Interviewer: The target is a lipoprotein from Haloarchaeobius: MERRQVLSAACGTLPLAGCLLGSDFAVEGAETTVTEHRCIDGAETEGSVRFDGRDAVVVTGDLLLHTRCDAVNVNVFTSNAERERGKAVVEVMPVRPRGTTTSCEHCDDQPVCTYETRVTFSDRVTGVDLLHGLPDGESTDVAVEHRE

The starting antibody Fv is: VH: DVQLQESGPSLVKPSQTLSLTCSVTGDSVTSFYWSWIRKFPGNRLEYMGYVSDDGSTYYNPSLKSRISITRDTSKNQYYLDLNSVTTEDTATYYCANGDLDYWGQGTLVTVSA VL: DIVLTQSPATLSVTPGNSVSLSCRASQSVNQFLHWYQQKSHESPRLLIKFASTRLSGIPSRFSGSGSGTDFTLSINSVETEDFGMYFCQQDQDSPTTFGGGTKLEIK

This is the structural model for those sequences.
Amino acid sequence: MERRQVLSAACGTLPLAGCLLGSDFAVEGAETTVTEHRCIDGAETEGSVRFDGRDAVVVTGDLLLHTRCDAVNVNVFTSNAERERGKAVVEVMPVRPRGTTTSCEHCDDQPVCTYETRVTFSDRVTGVDLLHGLPDGESTDVAVEHRE
Amino acid sequence: DVQLQESGPSLVKPSQTLSLTCSVTGDSVTSFYWSWIRKFPGNRLEYMGYVSDDGSTYYNPSLKSRISITRDTSKNQYYLDLNSVTTEDTATYYCANGDLDYWGQGTLVTVSA
Amino acid sequence: DIVLTQSPATLSVTPGNSVSLSCRASQSVNQFLHWYQQKSHESPRLLIKFASTRLSGIPSRFSGSGSGTDFTLSINSVETEDFGMYFCQQDQDSPTTFGGGTKLEIK
């Protein structure tokens, strides 16, 4: 197995009986790079989606963090219905570092990072909803893209 | 900015074909999926099916061979045909986009002799 | 088909109070559960998608929670414009199905 293991993407139930047609559409991998950390007054969460060839997407954005030390976690979801249409949901969320960080540079304003994630699929991807987790635990929809 | 509007007859006789048109503005019918949904008396909603961006279709198995969803890209419209209707097909019919976040106003169709 | 059972069927509330509406799925729908509002003579309006993601322009008094089979729509400090029907909808499996609705009405 040459790719990194995708964090979370469990379809927690059996597929709907009798309606799965044709292609096996599954997440094969996701790779995230954090390109910038900032501390910004009045920061807003933003995102965009770009299709990258037949079977990949690149999502980019500004993610609001709890602290400057937060990690970025990516979950990719499909449903049986969404897999039939080649559609996925990509959720990007801040995660507090697990117990290993003793200090974190202070931010008087809103800590934010800029990230880029490339998600690869086993077949043609036709649509993506991009969601961002917020520090308060809620989520928001930051982009929806489709192609033929 | 996407708008959908249903049109067609409000009364159809049993055994006939119910035919409806959805006119779309602010987006193209070749973009993603376009759906039909109906709401029966008593507030039960039923997803009927869609036509996709490449012209392929999905139909709810409950409607089987009675349903047809087609499109006309030159008019930016898509259509519902429901064959062999009975009084049980009396409902308000909605068109909606694939994500079901833009809906038409709905049109009541009564099936009655 | 996945059956969505909404309760209560009718919920009477005085404006300013908070309410919770329940949707229970016959099998897991993971996060693929969405909430709609439908007022009299209007089309359904999507409020919450993927269990807890509020759409742009939806007031913050609306929130969703849950995953799997048990879901809740909460409305804090109900306002007079909130009265109407509320439906849940799943698209984990085909066909997409809707709940039977909860009517929110003034007490």
């Amino acid at each position: 197995m040459e790719r990194r293991q995708v964090l979370s993407a469990a379809c927690g139930t059996l597929p709907l009986a009798g309606c799965l047609l044709g292609s096996d559409f599954a997440v094969e991998g996701a790779e995230t790079t954090v390109t910038e950390h900032r501390c910004i007054d009045g920061a807003e969460t933003e995102g965009s989606v770009r299709f990258d060839g037949r079977d990949a997407v690149v999502v980019t954005g500004d993610l609001l963090l709890h602290t400057r030390c937060d990690a970025v976690n990516v979950n990719v979801f499909t449903s049986n219905a969404e897999r039939e249409r080649g559609k996925a949901v990509v959720e990007v969320m801040p995660v507090r570092p697990r117990g290993t960080t003793t200090s974190c540079e202070h931010c008087d304003d809103q800590p934010v990072c800029t990230y880029e994630t490339r998600v690869t699929f086993s077949d043609r991807v036709t649509g993506v909803d991009l969601l961002h987790g917020l520090p308060d635990g809620e989520s928001t929809d930051v982009a929806v893209e489709h192609r033929e | 900015d996407v708008q959908l509007q249903e049109s067609g007859p409000s009364l159809v006789k049993p055994s006939q074909t119910l035919s409806l048109t959805c006119s779309v503005t602010g987006d193209s019918v070749t973009s993603f999926y376009w759906s039909w949904i109906r709401k029966f008396p008593g507030n039960r909603l039923e997803y009927m099916g869609y036509v996709s961006d490449d012209g392929s279709t999905y139909y709810n198995p409950s409607l089987k061979s009675r349903i047809s969803i087609t499109r006309d890209t030159s008019k930016n419209q898509y259509y519902l045909d429901l064959n062999s209707v009975t009084t049980e097909d009396t409902a308000t019919y909605y068109c909606a986009n694939g994500d079901l976040d833009y809906w038409g106003q709905g049109t009541l169709v009564t099936v009655s002799a | 088909d996945i059956v969505l059972t909404q309760s209560p069927a009718t919920l009477s509330v005085t404006p300013g109070n908070s309410v919770s509406l329940s949707c229970r799925a016959s099998q897991s729908v993971n996060q693929f559960l969405h909430w709609y509002q439908q007022k009299s003579h209007e089309s359904p309006r999507l409020l919450i998608k993927f269990a807890s993601t509020r759409l742009s322009g939806i007031p913050s008094r609306f929130s969703g929670s849950g995953s799997g089979t048990d879901f809740t729509l909460s409305i804090n400090s109900v306002e007079t414009e909130d009265f109407g029907m509320y439906f849940c909808q799943q698209d984990q499996d085909s066909p997409t199905t809707f709940g039977g609705g909860t009517k929110l009405e003034i007490k």

Designer: All the structures and outcomes here are computed, not measured by experiment.

Interviewer: Numbering each chain sequentially, does predicted binding survive Y to T at heavy position 58, K to R at light position 49 and D to W at light position 93?

Designer: No, it is predicted to weaken sharply. In the starting design, light K49 forms salt bridges with target D129 and D141, light D93 hydrogen-bonds to target N80, and heavy Y58 makes no steady contact. The variant has no reliable placement, and no single substitution can be blamed. The starting design remains our template, the best so far.

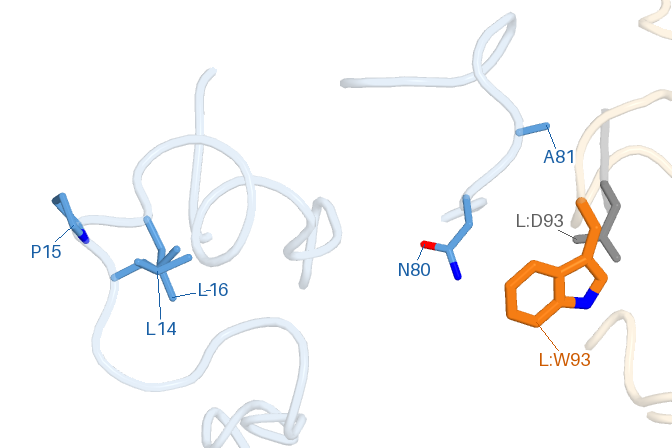
D to W at light position 93 is shown near target N80 and A81, with the old side chain gray, the new one orange and target residues blue. These views use one predicted model apiece and draw its polar contacts as dashes; the description keeps to bonds found in a majority of the models.

Interviewer: Do three light substitutions, F to Y at position 50, S to L at position 94 and P to Q at position 95, make the binder less effective?

Designer: No, it is predicted to be more effective, and this becomes the template. The pose shifts. Light Y50 keeps the phenylalanine's packing against target V89, D129 and L131 and adds hydrogen bonds to E82 and D129. Light S94 only grazes target A81, whereas the larger leucine rests against A81 and E84. Light position 95 has no steady contact either way. Both sets of new contacts may help, but this variant cannot separate them.

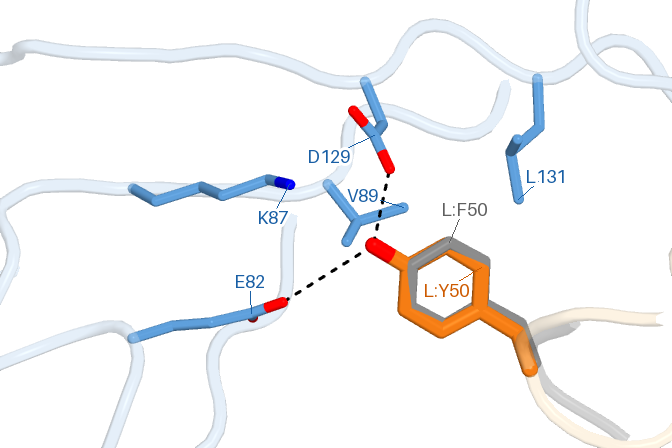
F to Y at light position 50 is shown with target E82, K87, V89, D129 and L131.

Interviewer: With F to I at heavy position 32, F to W at light position 32 and L to Y at light position 55, would binding suffer?

Designer: Yes, predicted binding would suffer badly. In the template, heavy F32 lies against target K87 and H146, light F32 covers target F77, T78, S79 and E82, and light L55 brushes target D141. Reshaping two aromatic contacts at once may spoil the fit, but there is no trustworthy pose to confirm that.

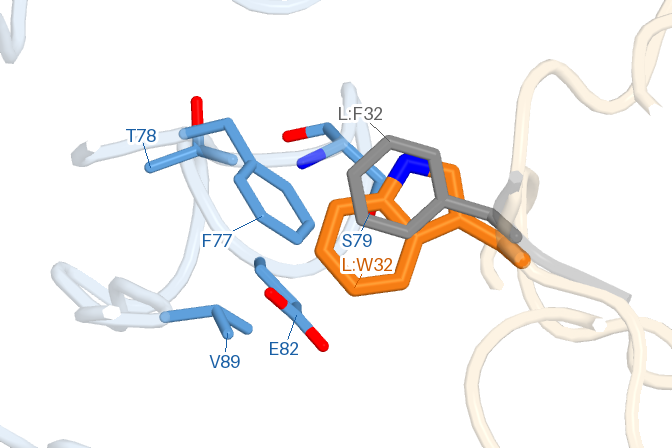
F to W at light position 32 is shown with target F77, T78, S79, E82 and V89.

Interviewer: What follows from F to Y at position 32, R to P at position 54 and L to F at position 55, all in the light chain?

Designer: Modelled binding becomes much weaker, with no dependable pose. Proline cannot keep light R54's salt bridge to target E138, and it constrains the backbone. Tyrosine also brings a hydroxyl to the packing around target F77, while light L55 has little contact to lose. The individual effects remain unresolved.

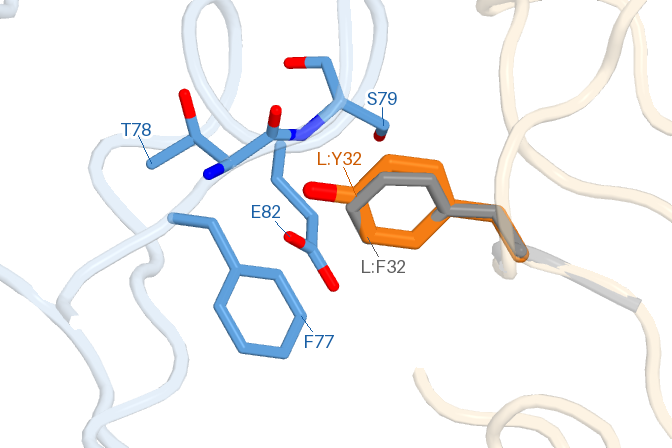
F to Y at light position 32 is overlaid on the template's pose beside target F77, T78, S79 and E82.

Interviewer: Does binding survive Q to N at light position 92 intact?

Designer: No, it weakens in the prediction. The backbone hydrogen bonds to target N80 and A81 persist, but the shorter side chain no longer rests on S79. Heavy Y50 also loses its packing with target R85, and light F32 with target E82, although heavy Y33 gains a hydrogen bond to R85. Glutamine's extra reach seems to help seat this region.

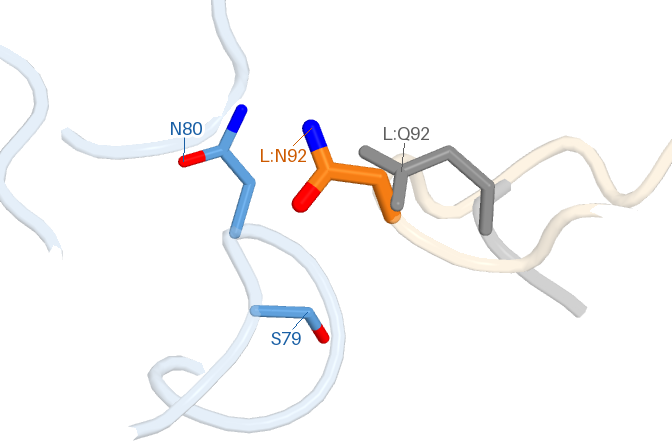
Q to N at light position 92 is shown with target S79 and N80.

Interviewer: Does Y to F at light position 50 render the binder less effective?

Designer: Yes, far less effective by prediction, and it cannot be placed with confidence. This reversal removes only the hydroxyl, the group that hydrogen-bonds to target E82 and D129. The starting design does have a pose with phenylalanine, so I infer that the template's shifted arrangement depends on those bonds.

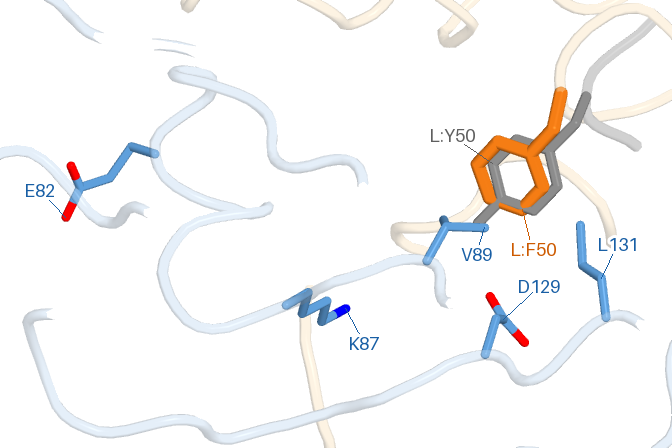
Y to F at light position 50 is shown with target E82, K87, V89, D129 and L131.

Interviewer: If F to L were made at light position 32, would binding suffer?

Designer: Yes, it is expected to suffer greatly. Leucine is still hydrophobic, but it lacks the broad, flat ring that lies across target F77, T78, S79 and E82. No convincing pose emerges, which suggests that shape matters here as well as hydrophobicity.

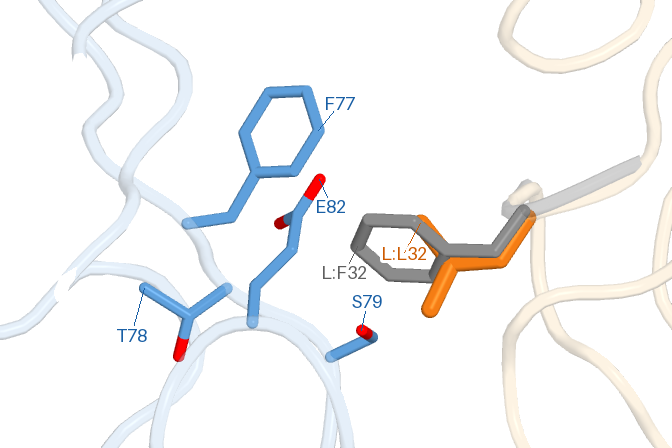
F to L at light position 32 is overlaid on the template's pose beside target F77, T78, S79 and E82.

Interviewer: What is the consequence of D to E at heavy position 53, S to T at light position 56 and Q to K at light position 92?

Designer: Predicted binding becomes far weaker. In the template, heavy D53 forms a salt bridge with target R124, light S56 skims target D141, and light Q92 sits against target S79. A longer acid or a new positive charge could disturb the fit, but the variant's position is too uncertain to tell.

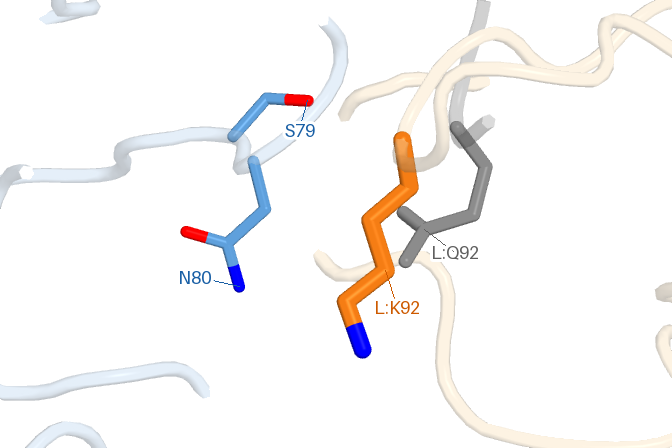
Q to K at light position 92 is shown with target S79 and N80.

Interviewer: Does binding come through Y to N at light position 50 intact?

Designer: No, computed binding falls steeply, leaving no reliable pose. Asparagine can form hydrogen bonds, but it is probably too short to reach target E82 and D129 as tyrosine does, and it has no ring to lay against V89 and L131. Taken with the phenylalanine result, this suggests that both ring and hydroxyl matter.

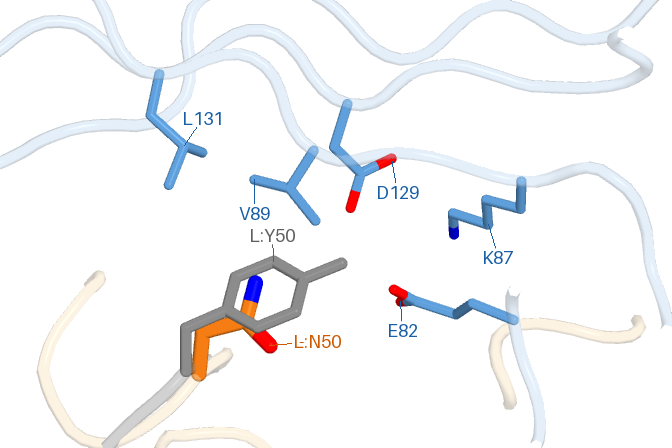
Y to N at light position 50 is overlaid on the template's pose beside target E82, V89, D129 and L131.

Interviewer: Does Y to D at heavy position 50 make the binder less effective?

Designer: No, the prediction is for more effective binding, and this variant becomes the template. The tyrosine, in CDR-H2, leans against target R85, whereas aspartate forms a salt bridge with it. Pairing the arginine's positive charge appears to be worth more than covering it with a ring. Elsewhere, light Y50 picks up packing with target F77.

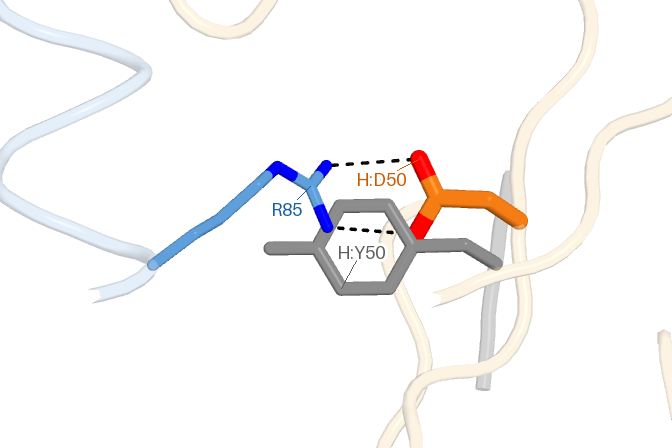
Y to D at heavy position 50 is shown with target R85.

Interviewer: Would binding suffer with D to Y at light position 93?

Designer: Yes, severely, according to the prediction. This CDR-L3 aspartate hydrogen-bonds to target N80, and with tyrosine the binder finds no credible placement. The bulky ring may forfeit that bond or crowd the loop, whose neighbouring backbone also holds target N80 and A81.

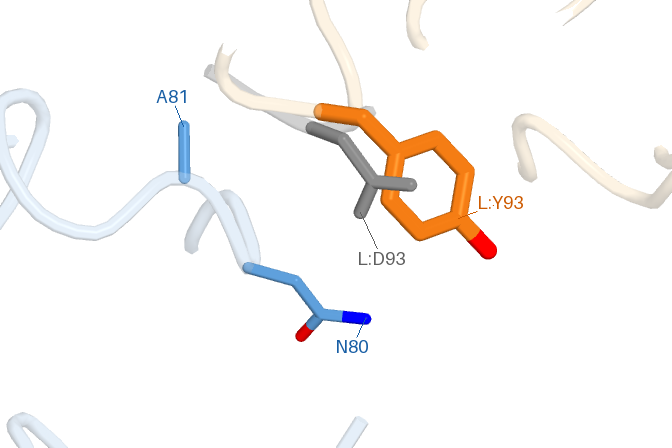
D to Y at light position 93 is shown with target N80 and A81.

Interviewer: What does Y to F at light position 50 do now that the template carries heavy D50?

Designer: Predicted binding again becomes much weaker. This time there is a pose, though it shifts. Phenylalanine still meets target V89 and D129, but the hydrogen bonds to E82 and D129 go, as does the packing with F77 and L131. Light F32 also loses target E82, and light R54 its backbone bond to target S139. The hydroxyl seems to keep several surrounding contacts aligned.

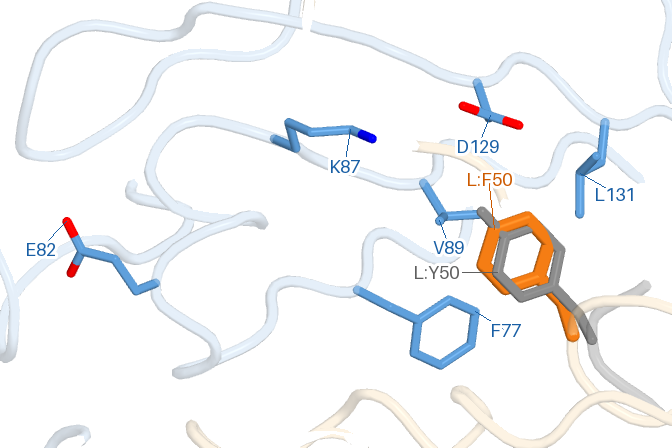
Y to F at light position 50 is shown with target F77, E82, V89, D129 and L131.

Interviewer: Does binding survive Q to K at light position 31?

Designer: Yes, predicted binding is about the same, so the template stays as it is. Glutamine rests on target F77, while lysine instead forms a salt bridge with target E91. Light T53 gains a hydrogen bond to target S139, and light Y50 loses its contact with F77. The gains and losses apparently cancel.

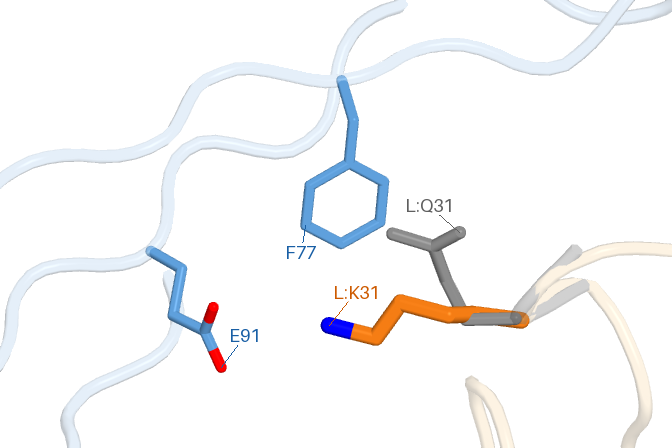
Q to K at light position 31 is shown with target F77 and E91.

Interviewer: Is the binder less effective with three light substitutions, K to Y at position 49, S to L at position 52 and D to T at position 91?

Designer: Yes, it is modelled as far less effective, with no settled pose. Threonine would remove the like-charge pairing of light D91 with target E82, but tyrosine gives up light K49's salt bridges to target D129 and D141. Leucine adds bulk where light S52 just reaches target E138 and S139. The lost salt bridges are a plausible cause, though not an isolated one.

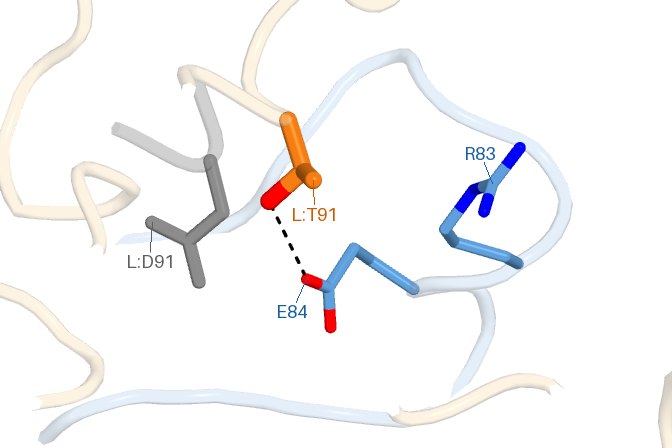
D to T at light position 91 is shown with target R83 and E84.

Interviewer: Would binding suffer from S to L at heavy position 31, Y to V at heavy position 33 and D to I at light position 93?

Designer: Yes, the predicted loss is large, and the placement is uncertain. In the template, heavy S31 grazes target H146 and R147, heavy Y33 lies against target R85, and light D93 bonds to target N80. The result fits the earlier sensitivity at light position 93, but the heavy substitutions could contribute too.

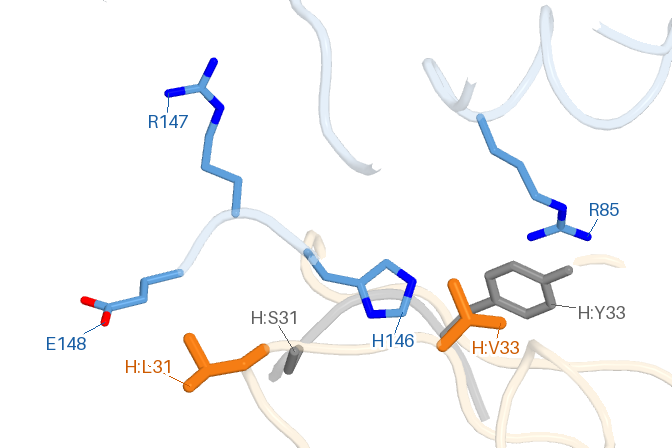
S to L at heavy position 31 and Y to V at heavy position 33 are overlaid on the template's pose beside target R85, H146, R147 and E148.

Interviewer: What comes of F to Y at heavy position 32, F to I at light position 32 and S to A at light position 56?

Designer: Computed binding becomes far weaker, without a dependable pose. Heavy F32's ring, against target K87 and H146, gains a hydroxyl, and light S56 has only glancing contact with target T140 and D141. I suspect the loss of light F32's ring from the patch around target F77, since leucine alone does comparable harm, but the other substitutions cannot be excluded.

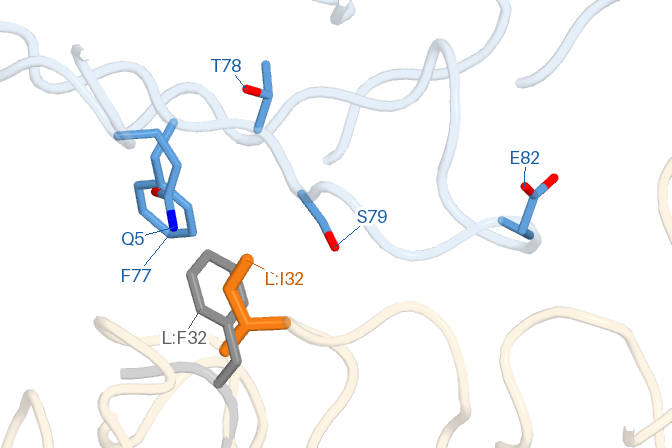
F to I at light position 32 is shown with target F77, T78, S79 and E82.

Interviewer: Does binding survive T to A at light position 53 intact?

Designer: Yes, and it is predicted to improve, making this the template. Threonine touches target L131, S139, T140 and D141, while alanine keeps only L131 and T140. However, neighbouring light R54 gains a backbone-to-backbone hydrogen bond with target D141, so the smaller residue may let CDR-L2 settle against that strand. This seems to outweigh light Y50 losing target F77 and light K49 approaching the like-charged target K87.

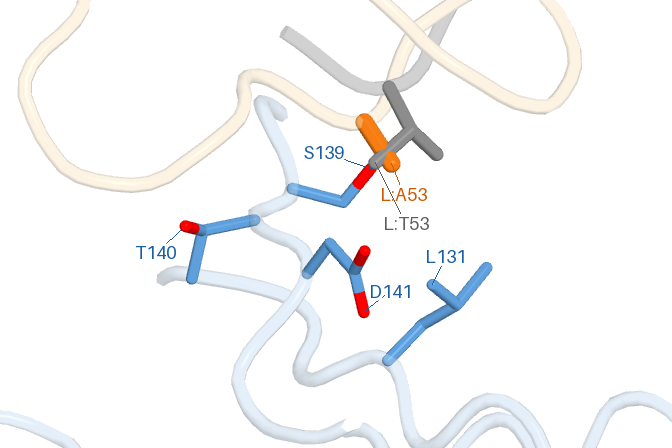
T to A at light position 53 is shown with target L131, S139, T140 and D141.

Interviewer: Which design is best overall?

Designer: That one, with a confidently modelled interface and far better predicted binding than the start. It carries Y to D at heavy position 50 and, in the light chain, F to Y at position 50, T to A at position 53, S to L at position 94 and P to Q at position 95.

Its sequence is: VH: DVQLQESGPSLVKPSQTLSLTCSVTGDSVTSFYWSWIRKFPGNRLEYMGDVSDDGSTYYNPSLKSRISITRDTSKNQYYLDLNSVTTEDTATYYCANGDLDYWGQGTLVTVSA VL: DIVLTQSPATLSVTPGNSVSLSCRASQSVNQFLHWYQQKSHESPRLLIKYASARLSGIPSRFSGSGSGTDFTLSINSVETEDFGMYFCQQDQDLQTTFGGGTKLEIK

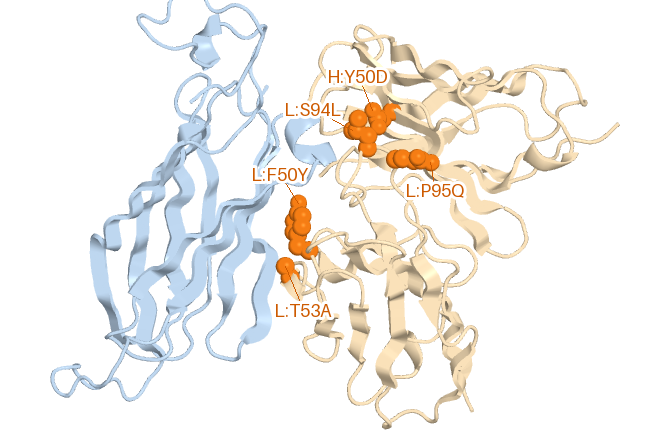
The final complex shows the target in pale blue and the binder in pale orange, with side chains that differ from the start as orange spheres.

Interviewer: What does this target want from a binder?

Designer: The predictions favor two light-chain aromatics: tyrosine at position 50, bonding to target E82 and D129 while covering V89 and L131, and phenylalanine at position 32, against target F77 through S79. They also favor aspartate at heavy position 50 facing target R85, a small alanine at light position 53, and light Q92 and D93 along target S79 to A81.

Other modelled contacts look worth keeping, though none is tested alone. Light K49 pairs with target D129 and D141, light R54 with target E138, and heavy D53 and D99 with target R124 and K87 respectively. Heavy F32, heavy Y33 and light L94 supply packing.

In the light chain, the predictions argue against removing the hydroxyl or ring at position 50, going aliphatic at 32, shortening the side chain at 92 or placing a bulky ring at 93.